Nanobody design against nucleoside 2-deoxyribosyltransferase

A histidine on a beta strand, with aromatic and aliphatic side chains nearby, marks this site on the target, a nucleoside 2-deoxyribosyltransferase from the FCB group of bacteria. None of these nanobodies has been made or assayed, and all structures and outcomes are computed.

Target sequence: MEYAYAEGVHWRKDIESWLKTHLGHETFNPNDESDKFFKNHYPNVNFREIKNHNIKLYKEIAEKLVEIDTNEIAKNSDYVICYWDDGAAKGAGTKGEITMAKYFNKPVYLVTSHSFSSIPGWVIGCATHIFNNFDELKNFLLNTYKK

Starting nanobody: QVQLVESGGGPVEAGGSLRLSCAASGRTFSTKAMAWFRQAPGKEREFLSVLYPGGGKASIADSVKGRFTMSRDPAKITVYLQMNGLKPEDTAVYYCAAGILISYSGGRTEFFAADWGQGTQVTVSS

Folding the sequences together gives this model.
């Protein structure tokens, strides 16, 4: 899942810059925080590789990453932006994140180029508002949050 | 499911005001879009206003713009429709709905109701 996931990660950087510039909103980017976490605490660990060799260490690290991500959603986020693509459809992390957001009554703004009929019912149930593209999301955010 | 109960309807003279309330139950009230509709005798339901989830700005139909205002209370368990300058043509059953918004390319946004209230009658006399 190299190209599709990397492209999904790229959308976070673009929206972070836009949010800061136009709304003054700060963001939690789990990919950047994961990278910082590994650099600071496990700089010599190949996390993907140790899944095959050291399940105890893998579990320890994975648990800490889940705790960081879930705490940020539950305690520090005012809303969640989710890009629903083929990578998100296959990954457990995105589904977990929006479920946590729904449970803690955080708005979930879902962006997808997929048709409404192709989105899993659980994902639709977690969504607060669905947008066909980021331009529609940006227009909504300006109308909702700009003073 | 969200259970919705409208209140505040009744008879009113032309030029008068009414404030409709919609009490919602359910744990996810703050994460649903809330809307008001009305249905006059022999006509289809007419969209009036939607309050976006997450404290978003209300959208209101042109036919009632400047006269009707939608709001949500601080506890976010009740939505209101403030109706001013009422006219006989505003006579209808008024419905509250909860649902989801979808925003399409080109700026079109649709509201899909999942739950409806029972309605409250508003009758405006001349």
């Amino acid at each position: 899942m190299e190209y599709a996931y990397a492209e999904g990660v790229h959308w976070r950087k673009d929206i972070e810059s836009w949010l800061k510039t136009h709304l003054g909103h700060e963001t939690f980017n789990p990919n950047d925080e994961s990278d910082k976490f590994f650099k600071n605490h496990y700089p010599n660990v190949n996390f993907r590789e140790i899944k095959n060799h050291n399940i105890k260490l893998y579990k320890e690290i994975a648990e800490k990453l889940v705790e960081i991500d879930t705490n940020e959603i539950a305690k520090n986020s005012d809303y969640v932006i989710c890009y629903w693509d083929d990578g998100a459809a296959k990954g457990a992390g995105t589904k977990g994140e929006i479920t946590m957001a729904k449970y803690f009554n955080k708005p979930v703004y879902l962006v997808t180029s997929h048709s409404f009929s192709s989105i899993p019912g659980w994902v639709i149930g977690c969504a607060t508002h669905i947008f066909n593209n980021f331009d529609e999301l940006k227009n909504f955010l300006l109308n909702t949050y700009k003073k | 499911q969200v259970q919705l109960v409208e209140s505040g309807g009744g008879p009113v003279e032309a030029g008068g005001s009414l404030r409709l309330s919609c009490a919602a139950s359910g744990r996810t009230f703050s994460t649903k879009a809330m809307a008001w509709f009305r249905q006059a005798p022999g006509k289809e339901r007419e969209f009036l206003s939607v309050l976006y989830p997450g404290g978003g700005k209300a959208s209101i139909a042109d036919s009632v713009k400047g006269r009707f205002t939608m709001s949500r209370d601080p506890a976010k368990i009740t939505v209101y429709l403030q109706m001013n300058g009422l006219k006989p043509e505003d006579t209808a059953v008024y419905y509250c709905a909860a649902g989801i918004l979808i925003s399409y390319s080109g700026g079109r946004t649709e509201f899909f109701a999942a739950d409806w209230g029972q309605g409250t009658q508003v009758t405006v006399s001349s």

Numbering is sequential along each chain and follows no antibody scheme. In the starting model, the binder's CDR3 runs alongside target His129 and pairs backbone to backbone with Ile130 and Asn132. Each candidate is built on and compared with the template, the best design so far.

1. L101D and I102K put charges into CDR3, where Leu101 rests on target His129 and pairs with the Ile130 backbone, and binder Ile102 lies against target Phe116 and Ile130. Predicted affinity falls. The candidate has no reliable pose, but burying charges on a largely nonpolar surface is a plausible cost. Neither replacement can be blamed alone.

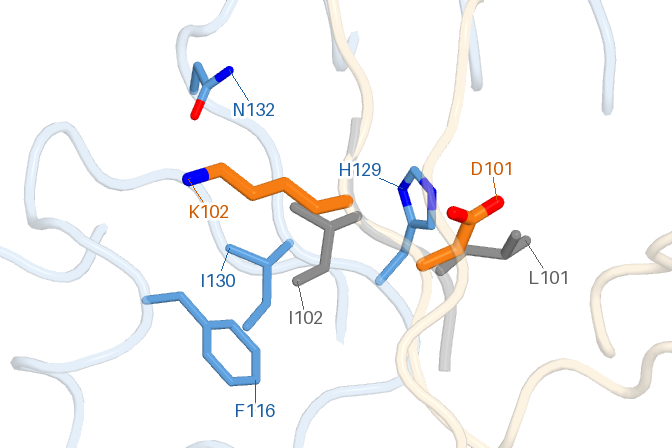
L101D and I102K near target Phe116, His129, Ile130 and Asn132, with old side chains gray, new ones orange and target residues blue. In every panel, a dashed line is a polar contact in that particular model; the discussion ignores those that don't recur across predictions.

2. L101Y exchanges the same leucine, against target His129, for an aromatic residue. This candidate is a poorer predicted binder. Its placement is uncertain, though the ring may be too bulky for the space beside the paired backbones.

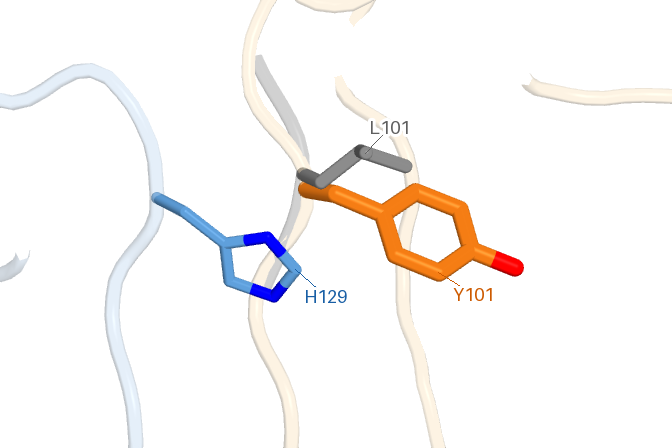
L101Y beside target His129.

3. G54N replaces a CDR2 glycine with no stable target contact, and S103E replaces a CDR3 serine. That serine touches target Phe131 and hydrogen-bonds to His129 and the backbones of Ile130 and Asn132. The pair is expected to reduce affinity. No dependable pose emerges. Glutamate might crowd the site or be repelled by target Glu136, but its effect cannot be separated from that of G54N.

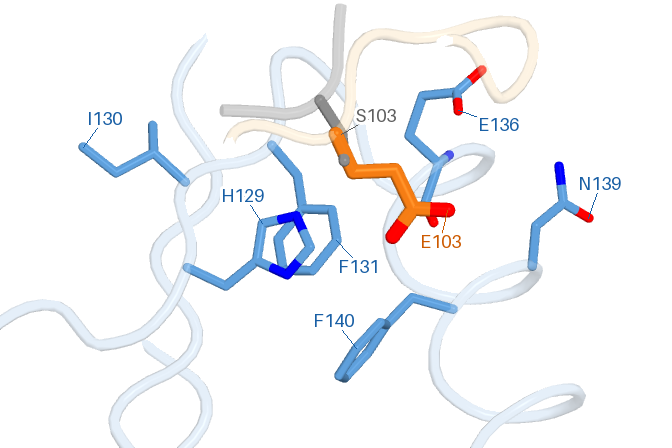
S103E, laid onto the template's pose, among target His129, Phe131, Glu136 and Phe140.

4. S105G removes the side chain of a CDR3 serine that hydrogen-bonds to target Asn133. The result is expected to be a weaker binder. Its contacts cannot be assigned with confidence, but losing the hydroxyl and loosening the loop could both contribute.

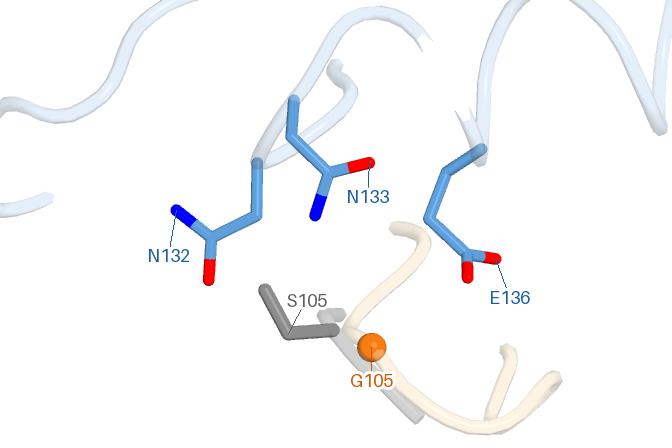
S105G near target Asn132, Asn133 and Glu136.

5. T31D changes a CDR1 threonine lying against target Asn105, while S103Y changes the serine bonded to target His129. The modelled interface deteriorates, leaving no well-defined pose. Both candidates with a larger residue at binder position 103 lose ground, which suggests limited room, although each carries another replacement.

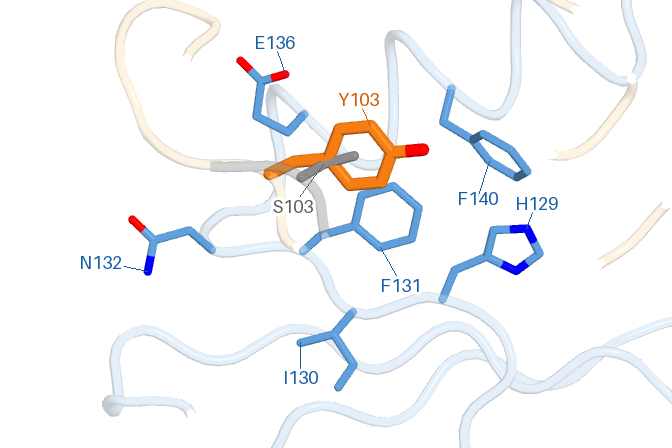
S103Y among target His129, Phe131, Asn132 and Phe140.

6. K32R replaces a CDR1 lysine that makes no lasting contact with the target. Predicted affinity rises, and this candidate becomes the template. The arginine only grazes target Lys102, which is also positively charged, so the contacts do not explain the gain.

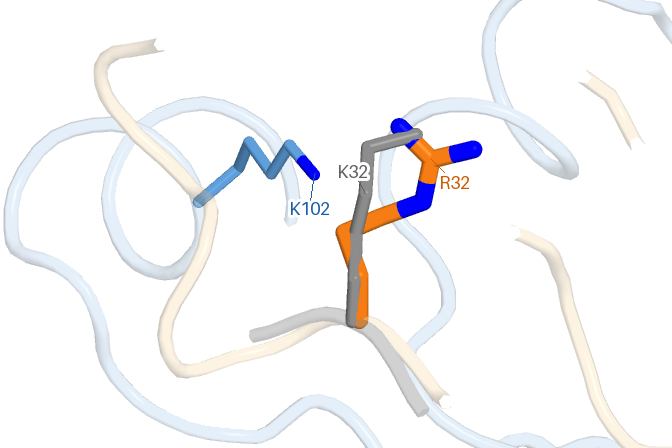
K32R near target Lys102.

7. P53L replaces a CDR2 proline that sits against target Thr128. This is a much poorer predicted binder, and it cannot be placed reliably. Leucine may be too large here, or may reshape the loop.

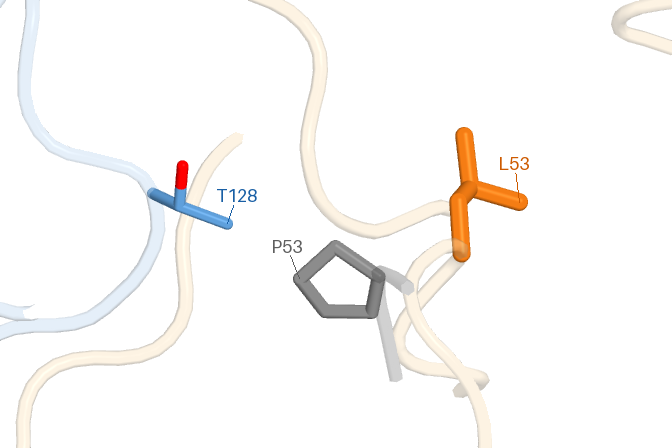
P53L, laid onto the template's pose, beside target Thr128.

8. P53A changes that proline by target Thr128, and I102Y changes the CDR3 isoleucine against target Phe116 and Ile130. The modelled interface improves greatly, and both replacements join K32R in the template. Binder Ala53 just brushes Thr128. Binder Tyr102 keeps the isoleucine's partners, reaches target Ser115 and Asn132, and hydrogen-bonds to Asn132 and the His114 backbone. Binder Ile100 and Phe112 also close onto target Phe116. Tyrosine seems suited to a nonpolar patch with a polar rim, offering a ring to one and a hydroxyl to the other, but neither replacement is tried alone.

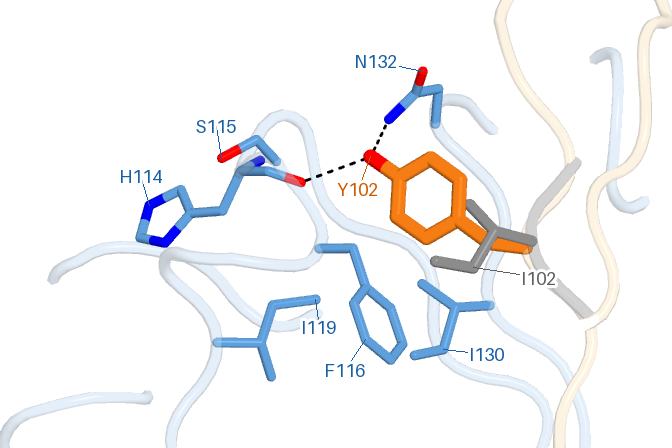
I102Y among target His114, Ser115, Phe116, Ile130 and Asn132.

9. G106D adds a carboxylate in CDR3, where the glycine lightly touches target Glu136. Predicted affinity is essentially unchanged, and the template stays. The aspartate finds no stable partner, and the hydrogen bonds from binder Ser105 to target Asn133 and from the binder's Gly107 backbone to target Glu136 disappear. Like charges may push the loop away, though the contacts do not show why this costs so little.

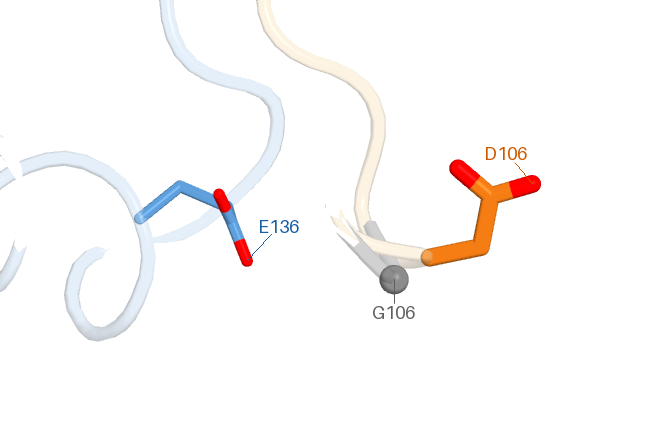
G106D near target Glu136.

10. G54P replaces the CDR2 glycine, which now skims target Tyr109, Thr144 and Tyr145. The replacement is expected to enhance affinity and is carried forward. Proline nestles against target Pro107 and Tyr109, probably adding nonpolar contact while stiffening the loop. The gain comes despite binder Arg27 losing a backbone hydrogen bond to target Asn105, and binder Tyr102 leaving target Ser115.

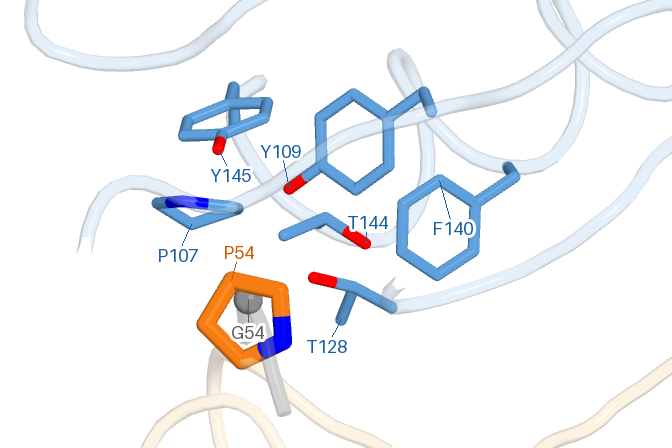
G54P among target Pro107, Tyr109, Thr144 and Tyr145.

11. Y52K substitutes lysine for a CDR2 tyrosine that lies against target His129 and Phe140. Predicted affinity falls sharply. Lysine still reaches Phe140 but not His129. Binder Pro54 also parts from target Tyr109, and binder Ile100 from target Thr128. A flexible, charged chain is probably a poor substitute for a broad ring that helps seat neighbouring residues.

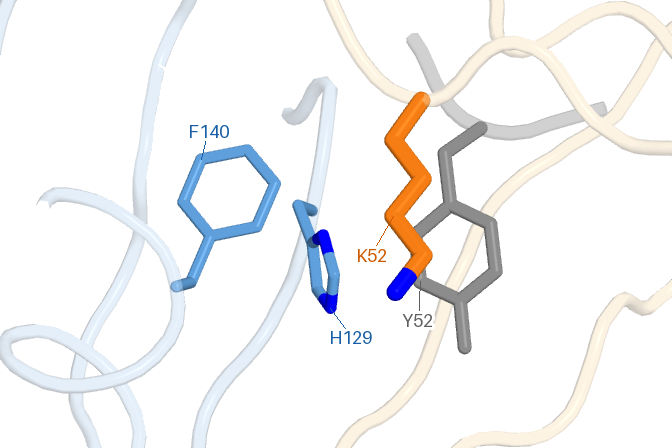
Y52K beside target His129 and Phe140.

12. T31I replaces the CDR1 threonine, which in this template hydrogen-bonds to target Asn105 and rests on both Asn105 and Pro107. The candidate is expected to be a weaker binder. Isoleucine preserves the packing but not the hydrogen bond, and binder Ile100 loses target Phe116. The hydroxyl appears more useful here than extra nonpolar bulk.

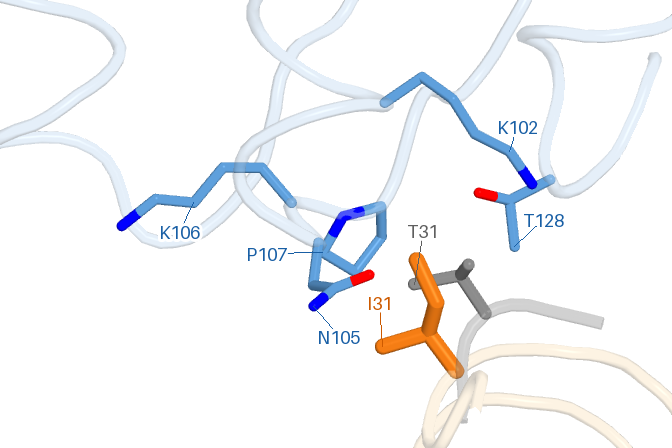
T31I near target Asn105, Lys106 and Pro107.

13. T28L replaces another CDR1 threonine, which touches and hydrogen-bonds to target Lys102. The modelled interface deteriorates. Leucine makes no lasting contact, and binder Ile100 leaves target Thr128, although binder Lys57 now meets target Asn143. A likely reason is that a hydrocarbon side chain gives Lys102 no polar partner.

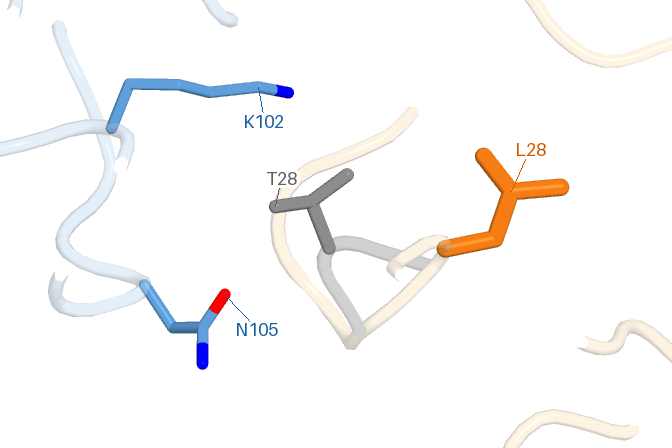
T28L near target Lys102 and Asn105.

14. L101M puts an unbranched side chain in place of the CDR3 leucine that rests on target His129 and pairs with the Ile130 backbone. It is expected to reduce affinity greatly. Methionine keeps both interactions, and binder Thr31 gains a backbone hydrogen bond to target Thr128. However, binder Pro54 loses target Pro107 and Tyr109, and binder Ile100 loses target Phe116. Leucine's shape may therefore set how the surrounding loops sit.

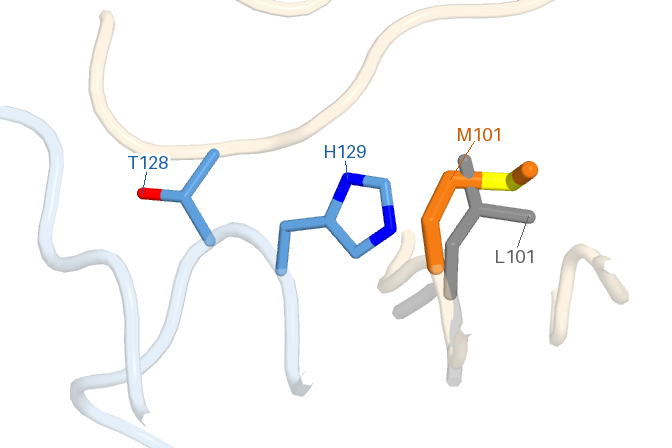
L101M beside target Thr128 and His129.

15. T109R replaces a CDR3 threonine in marginal contact with target His129. The candidate is a far poorer predicted binder. Arginine finds no consistent target partner, and so small a change in contacts does not explain the loss.

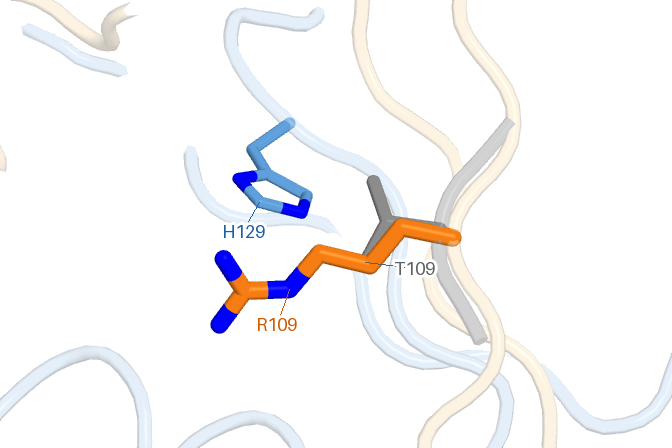
T109R near target His129.

The best design is candidate 10, which carries K32R, P53A, G54P and I102Y. It is a far better predicted binder than the starting nanobody, and its interface is modelled with moderate confidence.

Final nanobody: QVQLVESGGGPVEAGGSLRLSCAASGRTFSTRAMAWFRQAPGKEREFLSVLYAPGGKASIADSVKGRFTMSRDPAKITVYLQMNGLKPEDTAVYYCAAGILYSYSGGRTEFFAADWGQGTQVTVSS

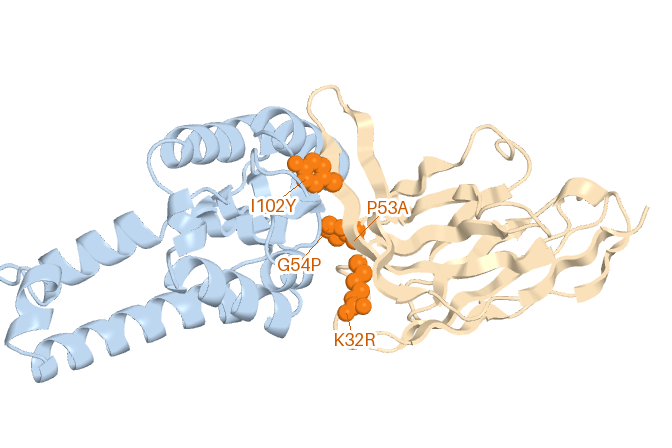
The final complex, with the target pale blue, the binder pale orange and side chains that differ from the start as orange spheres.

The predictions favor a binder whose CDR3 pairs with the target backbone at Ile130 and Asn132. Along that loop they favor nonpolar Ile100, leucine in particular at 101, and small hydrogen-bonding serines at 103 and 105. Tyrosine at 102, introduced together with alanine at 53, covers target Phe116 and Ile130 while bonding to the polar rim.

In CDR2, the models prefer an aromatic ring at 52 against target His129 and Phe140, a compact residue at 53, and proline at 54 against target Pro107 and Tyr109. In CDR1, they prefer threonines at 28 and 31 as polar partners for target Lys102 and Asn105, and arginine over lysine at 32 for reasons that remain unclear.

The same predictions argue against charging binder positions 101 and 102 together, putting lysine at 52 or arginine at 109, adding bulk at 53 and probably 103, and trading the CDR1 hydroxyls for hydrocarbon.